The surface this nanobody covers on its target, a DUF4391 domain-containing protein from Bacteroidota, is assembled from helices, strands and loops. It combines a patch of aromatic and aliphatic side chains with exposed backbone groups and a few charged residues.

Target sequence: MTYFELPKSTIVNRFIPKNAFDDFTNSSQKKKFTDTIDKITWLNKLSKDTINLDGNDVKEIQIFEIKLKTKEKIQPLLNIIDKAIPYHIIFIVTFGEETYLSASKKHNHINNENTAVIDWNFISEWQHNTKKKISLNLKESIDFIFTDFCSQISGFQSKNIKEIIQKDSSKTKFKKQIEELEVKIKKEKQFNLKVEMNQKLKELKKEYKELK

Starting nanobody: QVQLVESGGGSVQAGGSLRLSCAASGNTSSIKVMGWFRQAPGKEREGVAALVVAFGFEYYADSVKGRFTVSLDNAKNTVYLQMNSLKPEDTALYYCAAKGRLSTYPEEIFKGYDYWGQGTQVTVSA

Numbering is sequential along each chain and follows no antibody scheme. Initially, the binder's CDR2 loop meets target Arg14 and the hydrophobic patch around Ile85, while CDR3 covers target Asp23, Phe24, Lys83 to Pro86 and Glu113 to Ala116. Every structure and outcome here is computed, and no binding has been measured.

Each candidate makes substitutions in the template, the best binder design so far. Substituted residues always belong to the binder, and their contact partners to the target.

## Candidate 1

What follows from changing tyrosine 105 to glutamine in CDR3?

Result: The modelled interface deteriorates sharply. Tyr105 hydrogen-bonds to the backbone of target Lys83, Ile85 and Ala116 and lies against Ile85, Pro86 and Glu113 to Thr115. The variant cannot be placed reliably; glutamine may be too short to bridge both target segments.

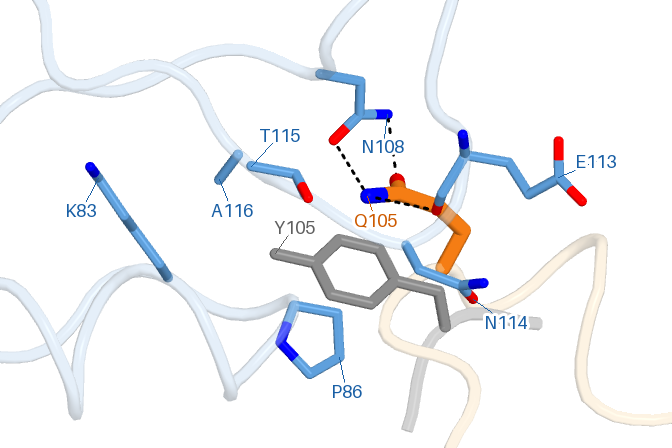
Tyrosine 105 (gray) to glutamine (orange), with target residues including Lys83, Pro86 and Asn114 in blue. The close-ups each come from a single predicted structure, whose polar contacts are dashed; the text goes by what most predictions agree on, which may be fewer bonds.

## Candidate 2

How does phenylalanine 55 to tyrosine, in CDR2, fare?

Result: It is strongly disfavored by the calculation. Phe55 nestles among target Ile16, Ala20, Phe21 and Ile85. No dependable pose emerges with tyrosine, plausibly because burying a hydroxyl among these nonpolar groups is costly.

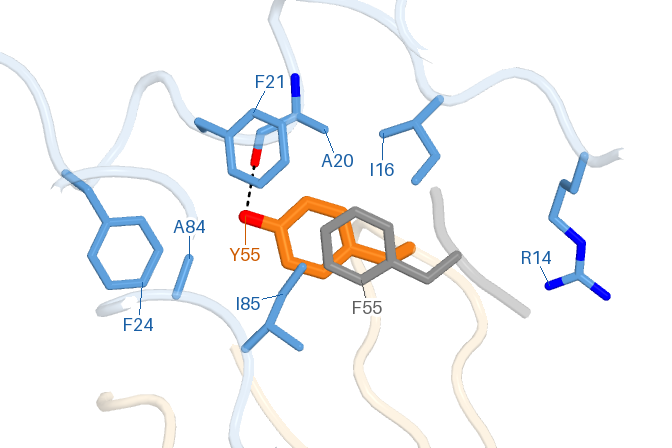
Phenylalanine 55 to tyrosine, with target Ile16, Ala20, Phe21 and Ile85.

## Candidate 3

What does alanine 54 to tyrosine do in CDR2?

Result: It is expected to hurt. Ala54 rests on target Pro17 and makes a backbone hydrogen bond to Arg14. Tyrosine keeps Pro17 and reaches Ala20 but loses the bond, suggesting that the ring displaces the loop.

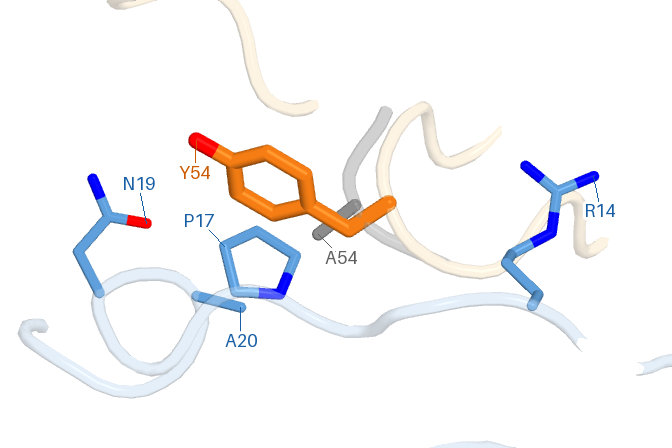
Alanine 54 to tyrosine, near target Arg14, Pro17 and Ala20.

## Candidate 4

What if alanine 54 to glycine accompanies tyrosine 105 to phenylalanine?

Result: The modelled interface deteriorates. Gly54 only grazes target Phe15 to Pro17, and binder residues 53 to 55 lose their backbone bonds to Arg14, although binder Gly56 gains one. Phe105 packs broadly but, lacking the hydroxyl, makes none of tyrosine's hydrogen bonds. Either substitution could be responsible.

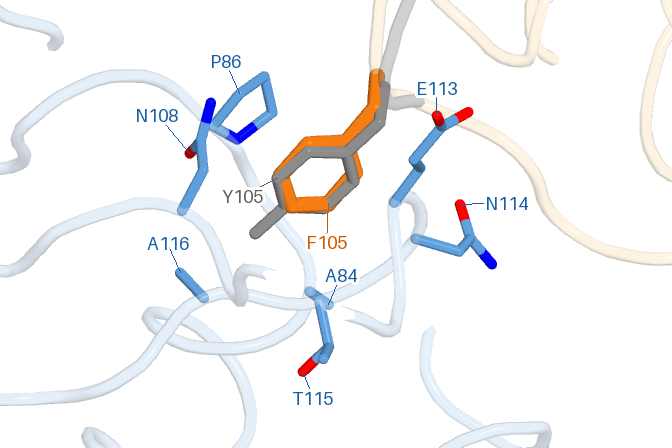
Tyrosine 105 to phenylalanine, with target Ala84, Pro86 and Glu113 to Ala116.

## Candidate 5

Does arginine 101 to glycine, in CDR3, make a difference?

Result: It is expected to hurt badly, and the binder's placement becomes uncertain. Arg101 only brushes target Asp23, so direct contacts do not explain this. Extra loop flexibility or lost electrostatic attraction might.

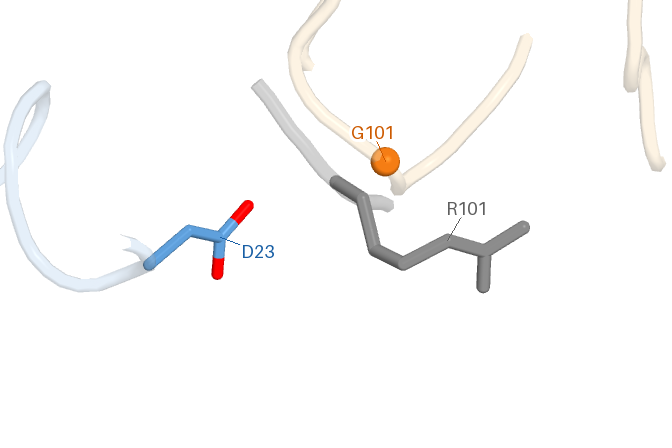
Arginine 101 to glycine, beside target Asp23.

## Candidate 6

How does alanine 54 to tyrosine combine with leucine 102 to phenylalanine in CDR3?

Result: The calculation strongly disfavors the pair and finds no reliable arrangement. Leu102 leans on target Phe24 while its backbone bonds to Asp23 and Asn114. The outcome is poorer than with Tyr54 alone, suggesting that Phe102 adds a penalty.

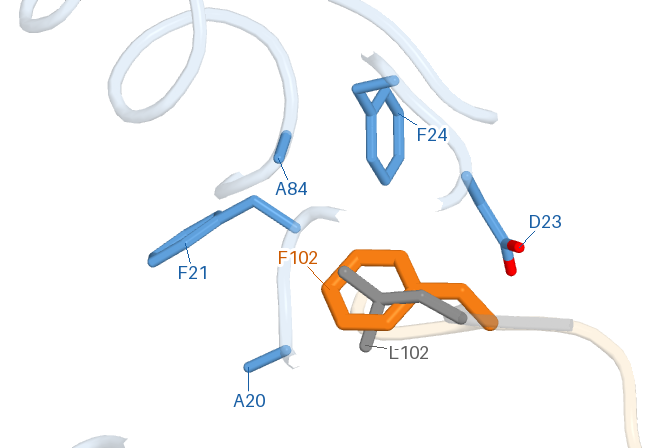
Leucine 102 to phenylalanine, with target Phe21, Asp23 and Phe24.

## Candidate 7

What is the effect of alanine 54 to methionine?

Result: The modelled interface deteriorates greatly. Methionine touches target Pro17, Asn19 and Ala20, but binder residues 53 and 54 lose their backbone bonds to Arg14, and binder Phe57 leaves Gln62. Added packing apparently fails to compensate for the disturbed backbone contacts.

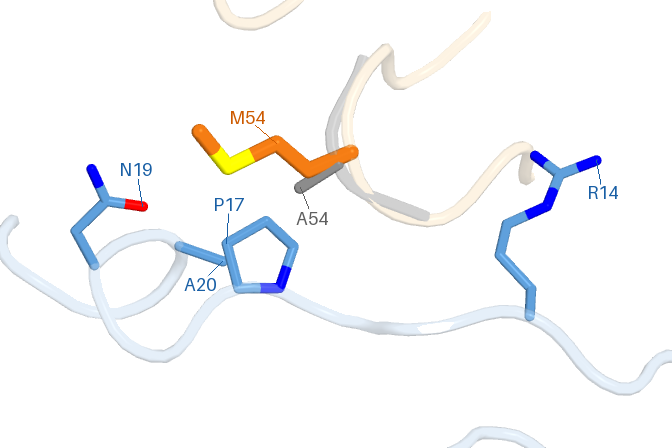
Alanine 54 to methionine, near target Arg14, Pro17, Asn19 and Ala20.

## Candidate 8

In CDR3, what comes of threonine 104 to leucine with tyrosine 105 to phenylalanine?

Result: Together they are expected to hurt considerably. Thr104 hydrogen-bonds to the backbone of target Ala84, next to groups that Tyr105 engages. Both substitutions remove a hydroxyl, which may explain why no convincing complex forms in the model.

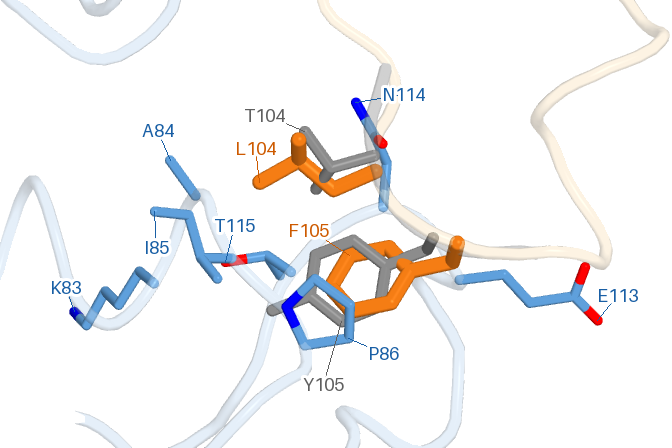
Threonine 104 to leucine and tyrosine 105 to phenylalanine, laid onto the template's pose beside target Lys83 to Pro86.

## Candidate 9

What about tyrosine 105 to phenylalanine with proline 106 to tyrosine?

Result: This pair is heavily disfavored, with no trustworthy pose. Pro106 hardly meets target Pro86, but its ring may hold CDR3 in shape. Losing that restraint could compound the loss of the Tyr105 hydroxyl.

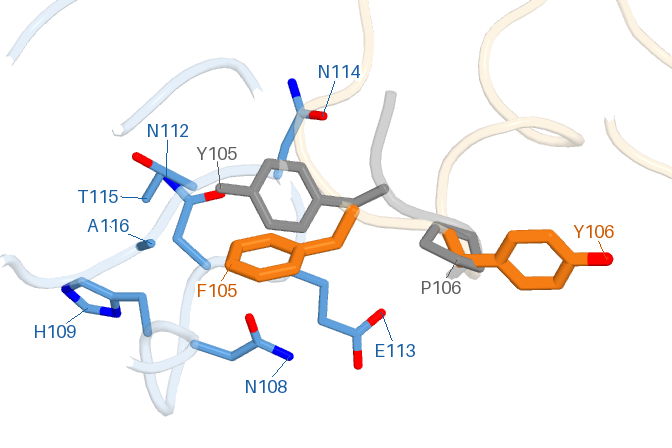
Tyrosine 105 to phenylalanine and proline 106 to tyrosine, laid onto the template's pose near target Asn108 and Asn112 to Ala116.

## Candidate 10

How do threonine 104 to phenylalanine and tyrosine 105 to glycine fare together?

Result: The modelled interface deteriorates severely, leaving the pose unresolved. Neither replacement has a side chain that can hydrogen-bond to target Lys83, Ala84 or Ile85, and glycine presumably vacates the space beside Pro86. Their separate effects are unknown.

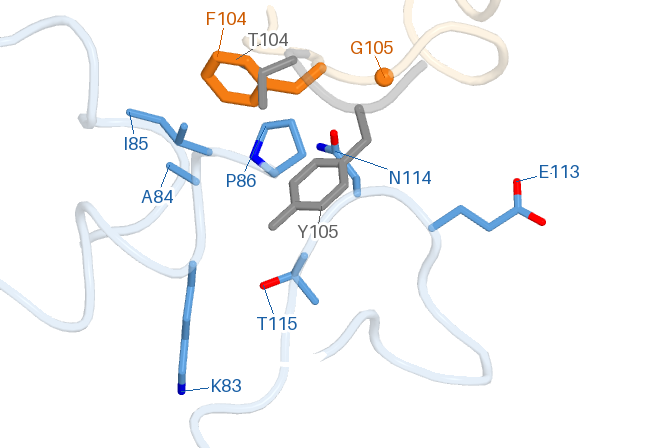
Threonine 104 to phenylalanine and tyrosine 105 to glycine, laid onto the template's pose near target Ala84, Pro86 and Asn114.

## Candidate 11

What happens with glycine 56 to serine in CDR2 and serine 103 to alanine in CDR3?

Result: The calculation strongly disfavors them and cannot settle on a placement. Gly56 only skims target Arg14, as Ser103 does Asn114, so contacts offer little explanation. Either residue may support its loop's conformation.

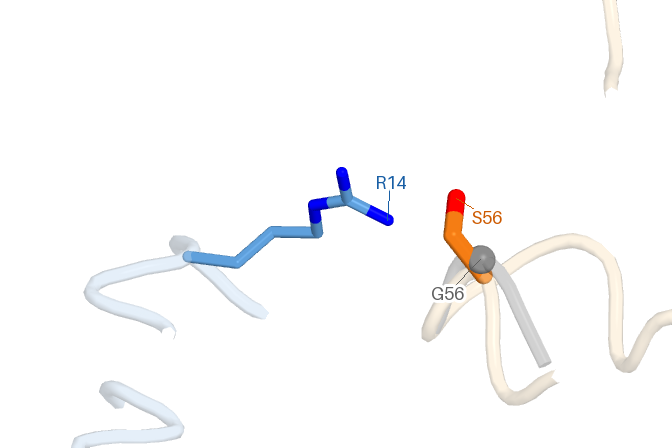
Glycine 56 to serine, beside target Arg14.

## Candidate 12

What does leucine 102 to phenylalanine do alone?

Result: It is expected to hurt substantially. The ring still meets target Phe24, but the backbone bonds to Asp23 and Asn114 disappear. Binder Val53 and Ala54 also lose their bonds to Arg14, and binder Glu107 leaves Glu113. The bulkier side chain seems to shift both loops.

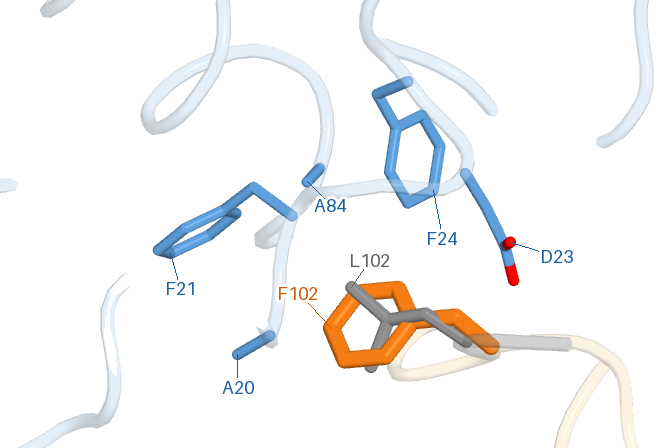
Leucine 102 to phenylalanine, among target Ala20, Phe21, Asp23, Phe24 and Ala84.

## Candidate 13

Where does tyrosine 105 to asparagine lead when paired with glutamate 107 to phenylalanine, also in CDR3?

Result: The modelled interface deteriorates markedly, and new contacts cannot be assigned. Asparagine probably cannot span the site that Tyr105 fills, while phenylalanine replaces a residue lying against target Glu113. Neither effect is isolated.

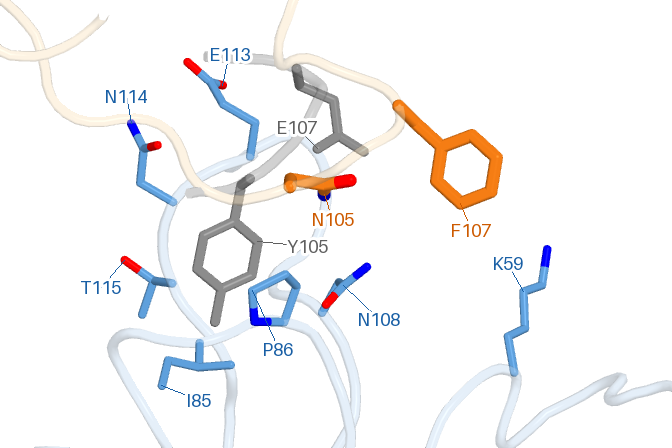
Tyrosine 105 to asparagine and glutamate 107 to phenylalanine, with target Lys59, Pro86 and Glu113.

## Candidate 14

What if valine 53 to tyrosine, in CDR2, joins leucine 102 to phenylalanine?

Result: The combination is strongly disfavored and yields no credible pose. Val53 bonds to target Arg14 through its backbone, which a large ring might disturb. Since Phe102 is already damaging alone, little can be concluded about Tyr53.

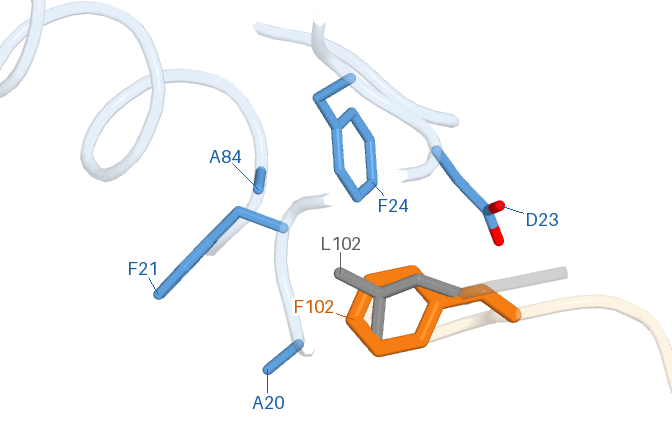
Leucine 102 to phenylalanine, near target Asp23, Phe24 and Ala84.

## Candidate 15

How do phenylalanine 57 to tryptophan, in CDR2, and tyrosine 105 to arginine fare together?

Result: The modelled interface improves, and this candidate replaces the starting design as the template. Trp57 keeps target Trp42 and Tyr87 while giving up Gln62 and Ile85. Arg105 still lies along Pro86, Asn114 and Thr115 and bonds to the Lys83 backbone, trading bonds to Ile85 and Ala116 for one to the Asn114 backbone. Like tyrosine, arginine offers a hydrogen-bond donor at the end of a long side chain, which may suit this site.

Elsewhere, binder Lys32 in CDR1 gains target Ala20, and binder Ala54 leaves Pro17. Binder Phe55 picks up Trp42 and Phe64, losing Ala20 and its bond to Arg14. Neither substitution can be credited alone.

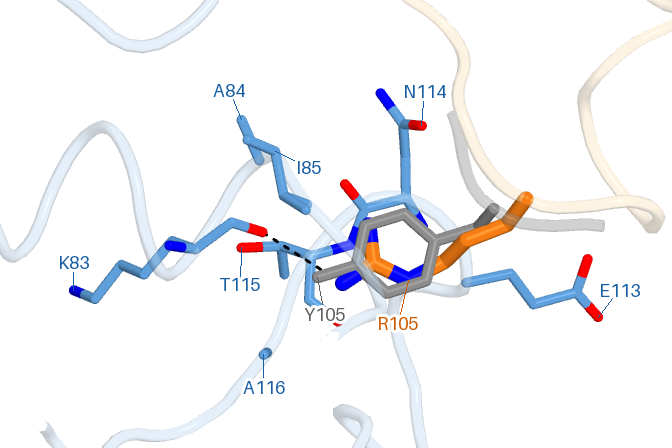
Tyrosine 105 to arginine, with target Lys83, Ile85, Asn114 and Thr115.

## Candidate 16

What follows from glutamate 108 to proline in CDR3?

Result: It is expected to help, and it joins Trp57 and Arg105 in the template. Glu108 touches target Glu113 and Asn114, bringing two negative charges together. Proline keeps the Glu113 contact without the charge. Binder Glu107 also stops crowding Glu113 with its own charge, and binder Lys111 regains the salt bridge to Glu113 seen at the start. Reduced repulsion is a likely explanation.

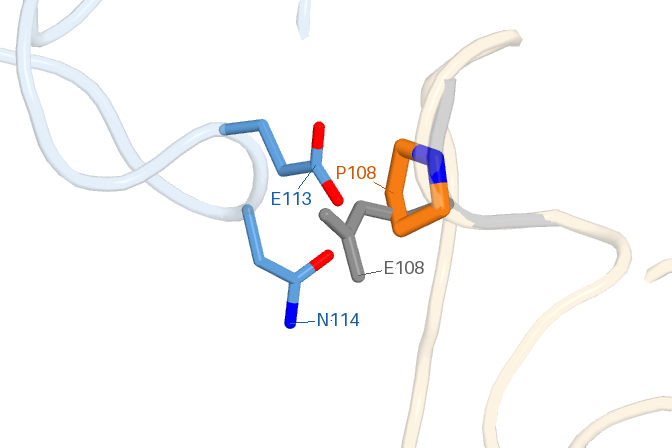
Glutamate 108 to proline, beside target Glu113 and Asn114.

## Candidate 17

What comes of tryptophan 57 to leucine with proline 108 to arginine?

Result: The calculation heavily disfavors the pair, so the template stands. In it, Trp57 covers target Trp42, Tyr87 and now Ile85, and Pro108 touches Glu113. The variant has no dependable pose. Arginine could attract Glu113, but lost aromatic surface or loop rigidity may outweigh that.

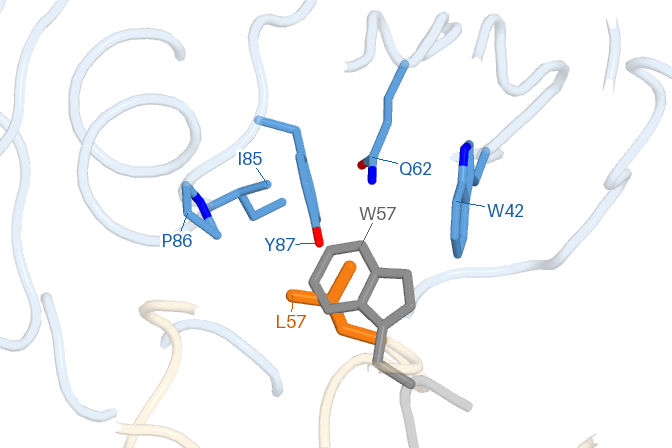
Tryptophan 57 to leucine, with target Trp42, Ile85 and Tyr87.

## Candidate 18

How does the template respond to alanine 54 to glutamine?

Result: The modelled interface deteriorates sharply. Glutamine keeps the backbone bond to target Arg14, adds a bond to the Phe15 backbone and touches Pro17. However, binder Val53 loses Arg14, binder Lys32 loses Ala20 and binder Phe55 loses Phe64. The local gains appear to come at the expense of the surrounding fit.

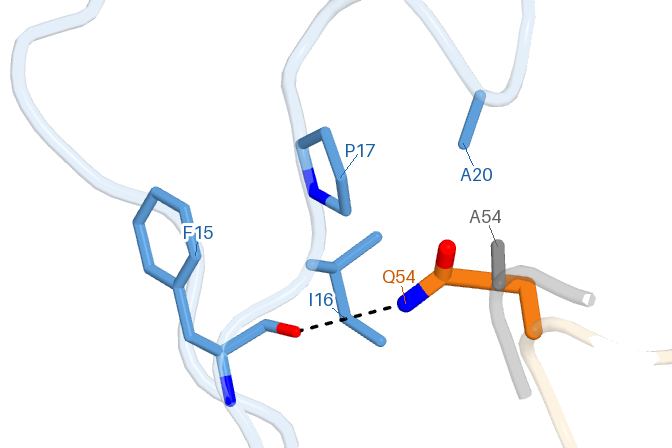
Alanine 54 to glutamine, near target Phe15, Ile16, Pro17 and Ala20.

## What the target wants

The best design overall is candidate 16, which carries phenylalanine 57 to tryptophan, tyrosine 105 to arginine and glutamate 108 to proline. It is favored over the start, and its interface is predicted with confidence.

Final nanobody: QVQLVESGGGSVQAGGSLRLSCAASGNTSSIKVMGWFRQAPGKEREGVAALVVAFGWEYYADSVKGRFTVSLDNAKNTVYLQMNSLKPEDTALYYCAAKGRLSTRPEPIFKGYDYWGQGTQVTVSA

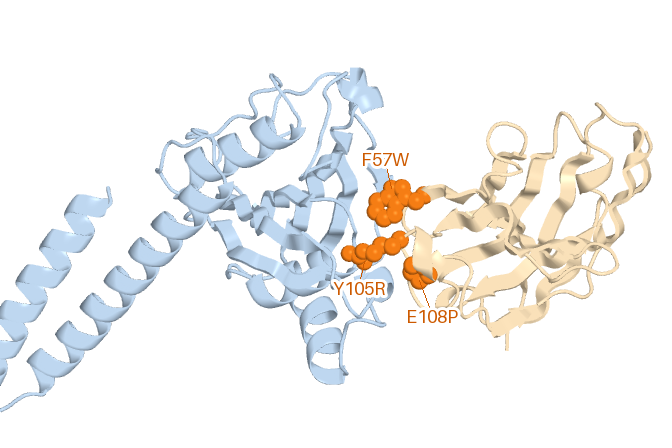
The final complex, with the target pale blue, the binder pale orange and the substituted side chains as orange spheres.

In CDR2, the predictions favor aromatic side chains on the hydrophobic patch: phenylalanine at binder position 55 against target Ile16, Phe21, Trp42, Phe64 and Ile85, and a large ring at 57 against Trp42 and Tyr87. They favor keeping alanine at 54, where it and binder Val53 hold target Arg14 through their backbones.

In CDR3, they favor leucine at 102 against target Phe21 and Phe24, threonine at 104 bonding to the Ala84 backbone, and a long hydrogen-bond donor at 105, with arginine tested only alongside Trp57. Near target Glu113, they prefer uncharged proline to glutamate at 108, with binder Lys111 supplying a salt bridge.

The predictions argue against enlarging binder residues 54 or 102, adding a hydroxyl at 55, or shortening 105. They also favor retaining binder Arg101 and, less certainly, Gly56, Ser103 and Pro106, because a loop residue can matter even when it scarcely contacts the target.